# A nanobody against a lactoylglutathione lyase family enzyme

The surface covered by this binder consisted mostly of loops, with a few strands among them, and mixed aromatic and aliphatic side chains with charged ones. It belonged to a bacterial catechol 2,3-dioxygenase-like lactoylglutathione lyase family enzyme. All structures and outcomes here were computed, and none was confirmed by experiment.

Target sequence: MNFKFHHMNLCTDNLPRLTQFYKTLFELGTINDKEHTVVSGVRQDRAYTGAVDFLTDGAIEFHWAERDLETGFKMKQFVNPMGHGHFCFRTDDIKGFMRKCDQLGIRYSDYGCWAIPGWHQVFLHDPDGHVIEVHQPGVF

Starting nanobody: QLQLVESGGGLVQAGGSLRLSCTASGSAEVMGWFRQGPGKEREFVAVIIIIFGEIYYVDSVKGRFTISRDNAKNTLYLQMNSLKSEDTAVYYCAAIVGGQSKFTYWGKGTRVTVSS

Predicted starting complex, target first:
Amino acid sequence: MNFKFHHMNLCTDNLPRLTQFYKTLFELGTINDKEHTVVSGVRQDRAYTGAVDFLTDGAIEFHWAERDLETGFKMKQFVNPMGHGHFCFRTDDIKGFMRKCDQLGIRYSDYGCWAIPGWHQVFLHDPDGHVIEVHQPGVF
Amino acid sequence: QLQLVESGGGLVQAGGSLRLSCTASGSAEVMGWFRQGPGKEREFVAVIIIIFGEIYYVDSVKGRFTISRDNAKNTLYLQMNSLKSEDTAVYYCAAIVGGQSKFTYWGKGTRVTVSS
């Protein structure tokens, strides 16, 4: 079971302002080498309908998202990944990760293939209440 | 409202190659190829998550099939090499748009028959 840091997510009440701040100050580009054209989805069937900007420094992905304090409630989950943001580890074995959480008594919210198709996403709190995503890609 | 039109199917001998095309009427978050063989359930073949450029294949086609995309033409391709009789199926182009978790847009399919 392998883990690699994958992305940082921050949530905001003003997405254009946040995106422009990071692009101006840190010269972040868009993912896939396009001009800043972000595919922002309306997630009507997944309880989250906010826009997301996908940026990169060439090594790390940055997902800036419109805040929704009710996403966890709408998903009937105790962890809300779209309130204050989260960071993500990518794994090759999400079911093994959940078993390890069960063995250690660590609670998590299994969102399934939720925000990005093919990503089986699990969210949890660290001991200080920060939200962590762990996902396995390529689940079809 | 998104429309997907497949082409490139046909009859080919085992060991041969075909290239399937799928033209989309607009942008999608995910595009892919599924297939349904005679008397079988529809199955995943190859998918690209467009914004990230992530590509996934079912194990039985790895190393033989290559998915690719021409952004300027909104066209998805499936290059199928070293074809086998078990690749005989109707191949469907499929897409996900706007925050959905399931493939909700489907083409009518293009038939691929691999003869021995």

Residues were numbered sequentially along each chain, without an antibody numbering scheme. Each mutant was made from the running best, initially the starting nanobody, and compared with it.

## The target's C-terminal tail and the loop around V39

Predicted binding after Y56L was reduced. The binder's Y56 had rested against target P137, G138 and F140, whereas the mutant could not be placed reliably. Leucine may have been a poor substitute for a broad, flat ring along this tail.

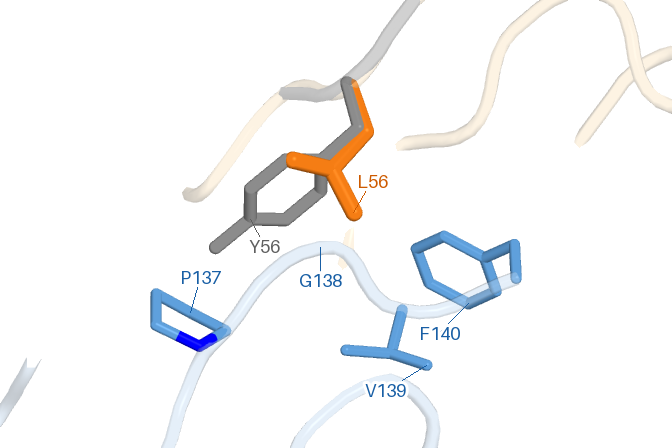
Y56L laid onto the earlier pose, with the old side chain gray, the new one orange and target P137, G138, V139 and F140 blue. These views use one predicted model apiece and draw its polar contacts as dashes; the text follows the consensus of the predictions, so the two can differ.

The E29A mutant was predicted to underperform the running best. Binder E29 had leaned on target V39, but alanine found no lasting partner, and binder F52 also lost contact with target H63. Glutamate's reach probably helped in this design, since its methylene groups can pack against a nonpolar neighbour.

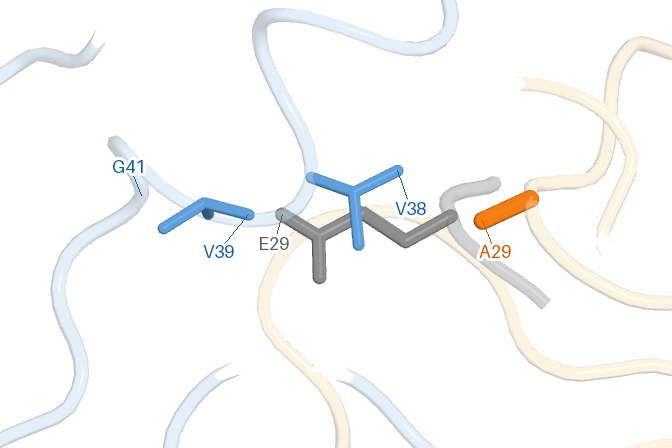
E29A beside target V38, V39 and G41.

The computed consequence of E29Q/F52Y/G99Q/S101V was greatly weakened binding. Binder F52 had occupied a largely hydrophobic pocket formed by target I31, F54, E61, H63, I116 and W119. Along the target's neighbouring loop, binder E29 had touched V39, G99 had skimmed the surface and S101 had hydrogen-bonded to R46. The mutant gave no trustworthy complex, and no single replacement could be blamed.

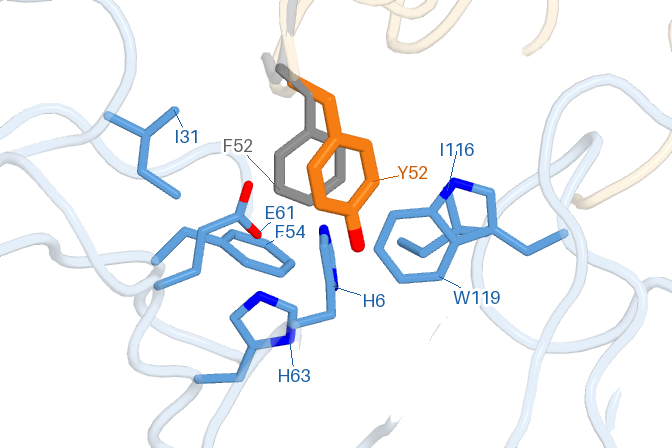
F52Y laid onto the earlier pose among target H6, I31, F54, E61, H63, I116 and W119.

## The target loops at P117 and D33

Set against the running best, V30A/S101V was predicted to bind better, and both replacements were carried forward. Binder V101 traded the serine's hydrogen bond to target R46 for packing against C113, A115 and P117, while A30 gave up steady contact with P117. Elsewhere, binder I49 reached target P117 and I51 reached H36, although binder F52 lost H63 and E54 lost its hydrogen bond to W119. Covering the nonpolar loop with valine plausibly outweighed the losses, but neither replacement was tested alone.

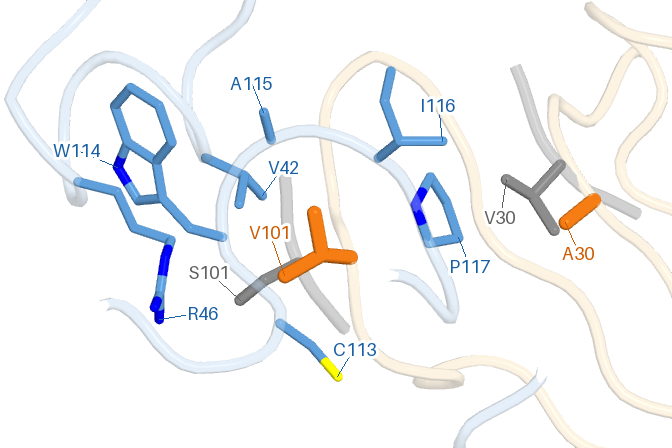
S101V and V30A with target V42, R46 and the loop from C113 to P117.

The expected effect of G53R was that binding became neither stronger nor weaker, so the running best stayed. Glycine had only grazed target N32, whereas arginine formed a salt bridge with D33; binder I51 meanwhile lost target H36. Surface salt bridges often yield little because both charges must shed water, which may have applied here.

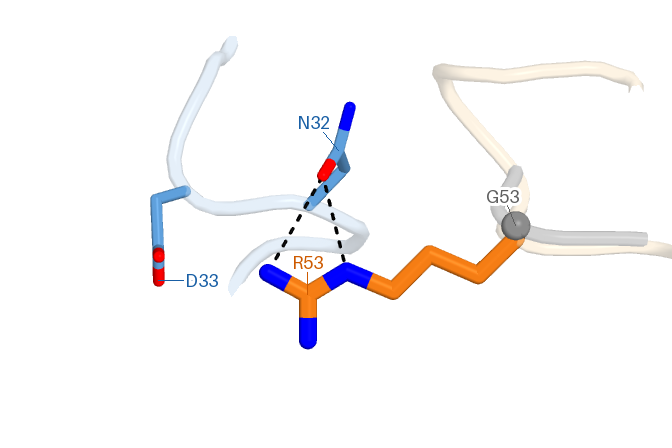
G53R next to target N32 and D33.

## The pocket at target F54, I116 and W119

The F52P mutant's modelled affinity seemed lower than that of the running best. Proline kept the backbone hydrogen bond to target N32 but lost the ring's contacts with I31, F54, I116 and W119. Binder E54 regained its hydrogen bond to W119, apparently too little to compensate for a vacated pocket.

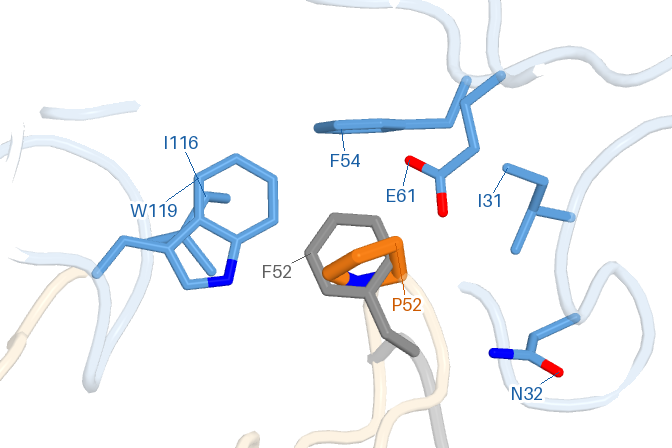
F52P with target I31, N32, F54, E61, I116 and W119.

Predicted binding after F52T/G99E was sharply reduced. Threonine merely brushed target I31, I116 and W119, where phenylalanine had packed. Binder E99, replacing a lightly touching glycine, lay against target R43 but also near the like-charged D45. An underfilled pocket and charge repulsion could both have contributed.

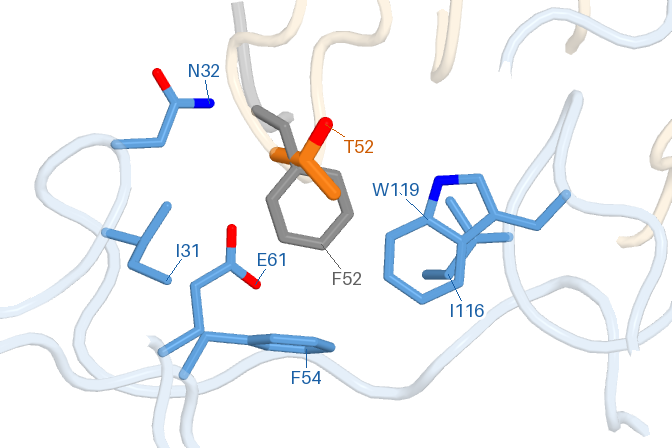
F52T with target I31, N32, F54, E61, I116 and W119.

The F52I mutant outperformed the running best in predicted binding and took its place. Isoleucine kept contact with target F54, I116 and W119, while losing I31 and the backbone bond to N32. Binder E54 recovered its hydrogen bond to W119, and I51 lost target H36. The contacts alone did not explain the gain, though a compact, branched hydrophobe may have fitted the pocket more comfortably than a ring.

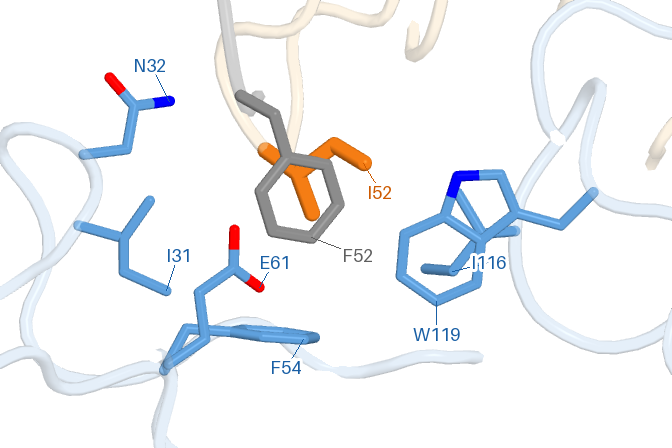
F52I with target I31, N32, F54, E61, I116 and W119.

## Target F140, R90 and the loop around V42

Compared with the running best, Y56F/G98I was computed to bind about equally well and was not kept. Binder F56 retained the tyrosine's contacts with target P137, G138 and F140, suggesting that the ring mattered more than the hydroxyl. Binder I98 reached target V42, where glycine had lacked a stable partner, and binder E29 paired with R43, without evident net benefit.

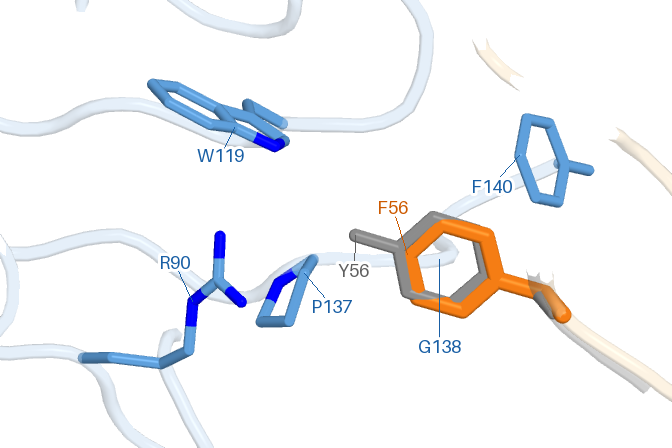
Y56F beside target R90, W119, P137, G138 and F140.

The predicted consequence of I49V/G99F was weakened binding. Binder I49 had spanned target P117 and F140, but the shorter valine reached only P117. Binder F99 turned glycine's glancing contact into packing against target V42, R43 and Q44, and E29 again formed a salt bridge with R43. Losing F140 may have cost more than the loop offered, although the loss of glycine's flexibility was another possible cause.

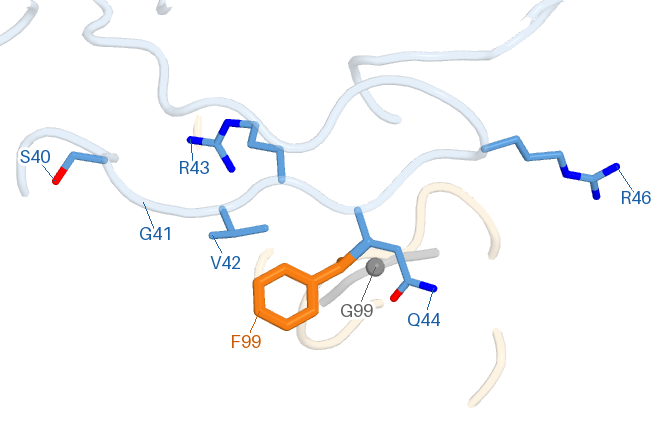
G99F alongside target S40 to Q44 and R46.

The expected effect of E54W/I96W was much weaker binding. Binder E54, despite lying near target E61, had made a salt bridge with R90 and a hydrogen bond to W119, while binder I96 had rested on P117. No dependable arrangement emerged for the mutant. Lost polar pairing, excess bulk or both may have been responsible.

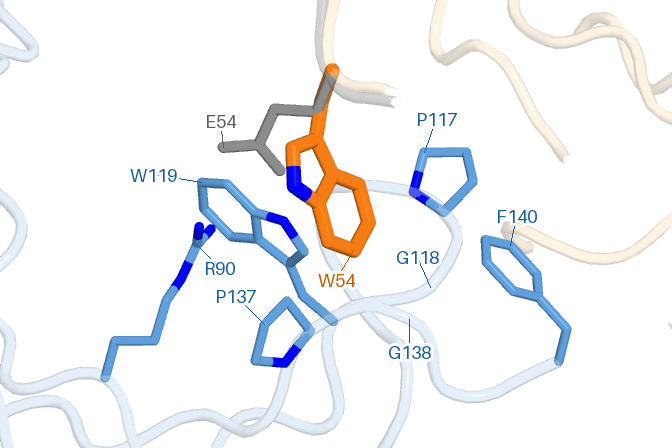
E54W laid onto the earlier pose near target R90, P117, W119, P137 and F140.

## The target's charged loops

The modelled affinity of G53R/I96V/G98P/Q100N appeared higher, and this mutant became the running best. Binder R53 now packed against target N32 as well as pairing with D33, and V96 preserved the contact with P117. Binder P98 lightly touched target V42, where glycine had made no steady contact, and position 100 shifted its faint contact from P117 to R43 and R46. Proline might have stiffened the binder's loop. Since G53R alone had been neutral in an earlier design, the gain could be assigned only to the combination.

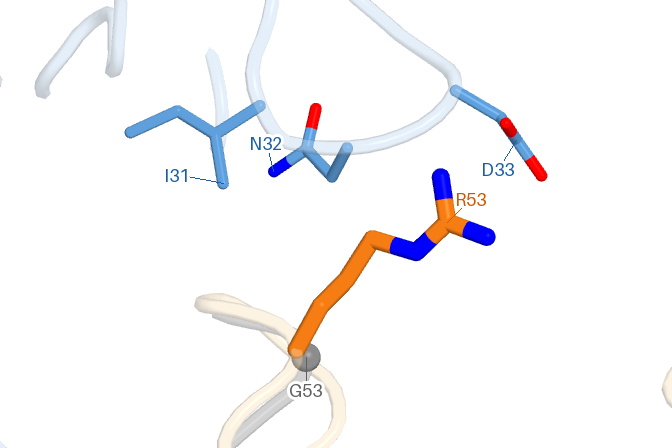
G53R with target I31, N32 and D33.

Predicted binding after E29D was essentially unchanged, and glutamate was retained. By this stage binder E29 only grazed target V38, and aspartate had no persistent partner. Shortening probably cost little because the V39 contact lost with E29A was already absent.

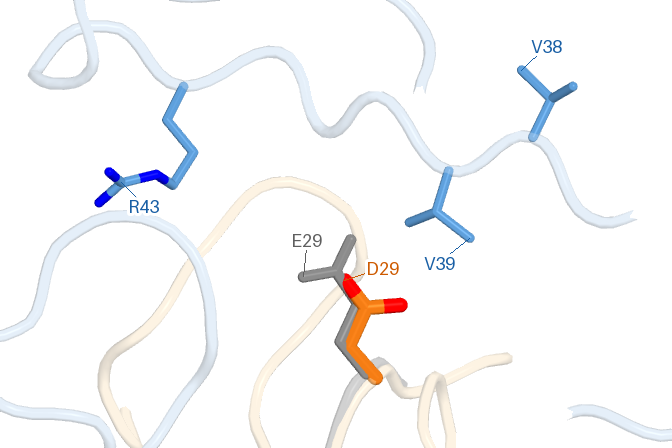
E29D near target V38, V39 and R43.

## The hydrophobic face around target P117 and F140

The V47N/I52L mutant was predicted to fall far short of the running best. Binder V47 had packed against target F140, and I52 against F54, I116 and W119; the mutant's position on the target was uncertain. A polar amide may have suited F140 poorly, or leucine's different branching may have mismatched the pocket.

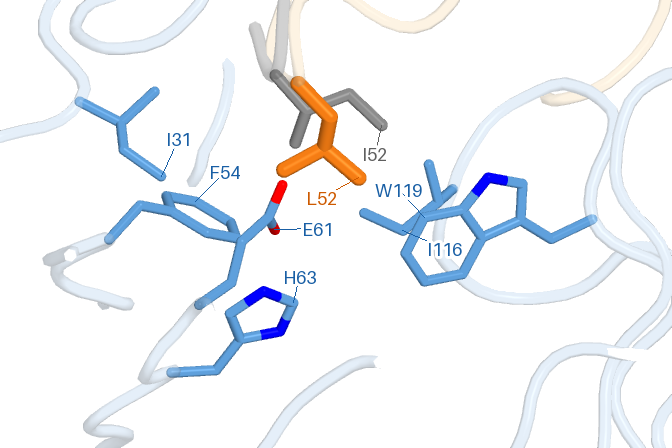
I52L laid onto the earlier pose among target I31, F54, E61, H63, I116 and W119.

Against the running best, V96Y/F103M was computed to bind far worse. Binder V96 had covered target P117 and F103 had met F140, but the mutant yielded no convincing complex. As with the earlier tryptophan, a large ring at binder position 96 may have caused crowding, although each was accompanied by another replacement.

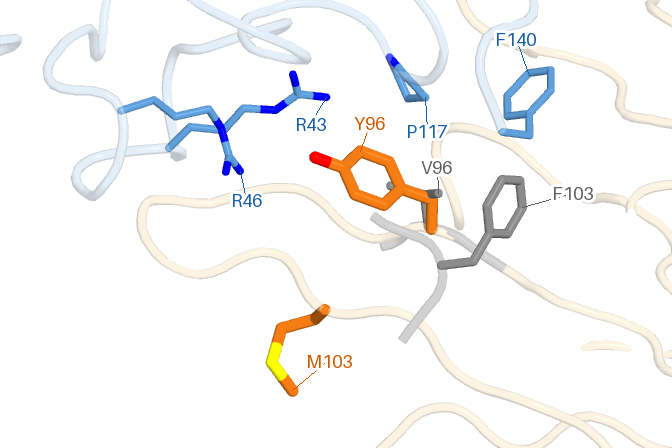
V96Y and F103M laid onto the earlier pose near target R43, R46, P117 and F140.

## The whole interface

The overall best design carried V30A/F52I/G53R/I96V/G98P/Q100N/S101V. It was predicted to bind far better than the starting nanobody, with moderate confidence in the modelled interface.

Final nanobody: QLQLVESGGGLVQAGGSLRLSCTASGSAEAMGWFRQGPGKEREFVAVIIIIIREIYYVDSVKGRFTISRDNAKNTLYLQMNSLKSEDTAVYYCAAVVPGNVKFTYWGKGTRVTVSS

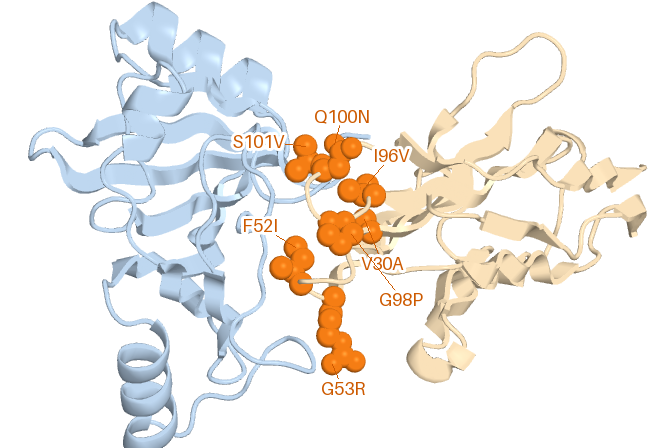
The final complex, with the target pale blue, the binder pale orange and side chains that differ from the start as orange spheres.

The predictions favored a mainly hydrophobic binder face. Binder F44, V47, I49, Y56 and F103 surrounded target F140, with an aromatic ring preferred at 56. Target P117 was covered by the aliphatic binder residues A30 (in contact again in the final model), I49, V96 and V101. For the pocket at target F54, I116 and W119, isoleucine fared best of the residues tried at binder position 52. The polar contacts ran from binder I51's backbone to target N32, from R53 to D33, and from E54 to R90 and W119.

The predictions disfavored proline at binder position 52, leucine at 56, and alanine at 29 while that position touched target V39. Less certainly, because the replacements came in combinations, they disfavored polar residues at 47 or 52, large rings at 54 or 96, trimming the side chains around target F140, and replacing binder G99. Extra contacts with the target loop around V42 did not reliably improve predicted binding.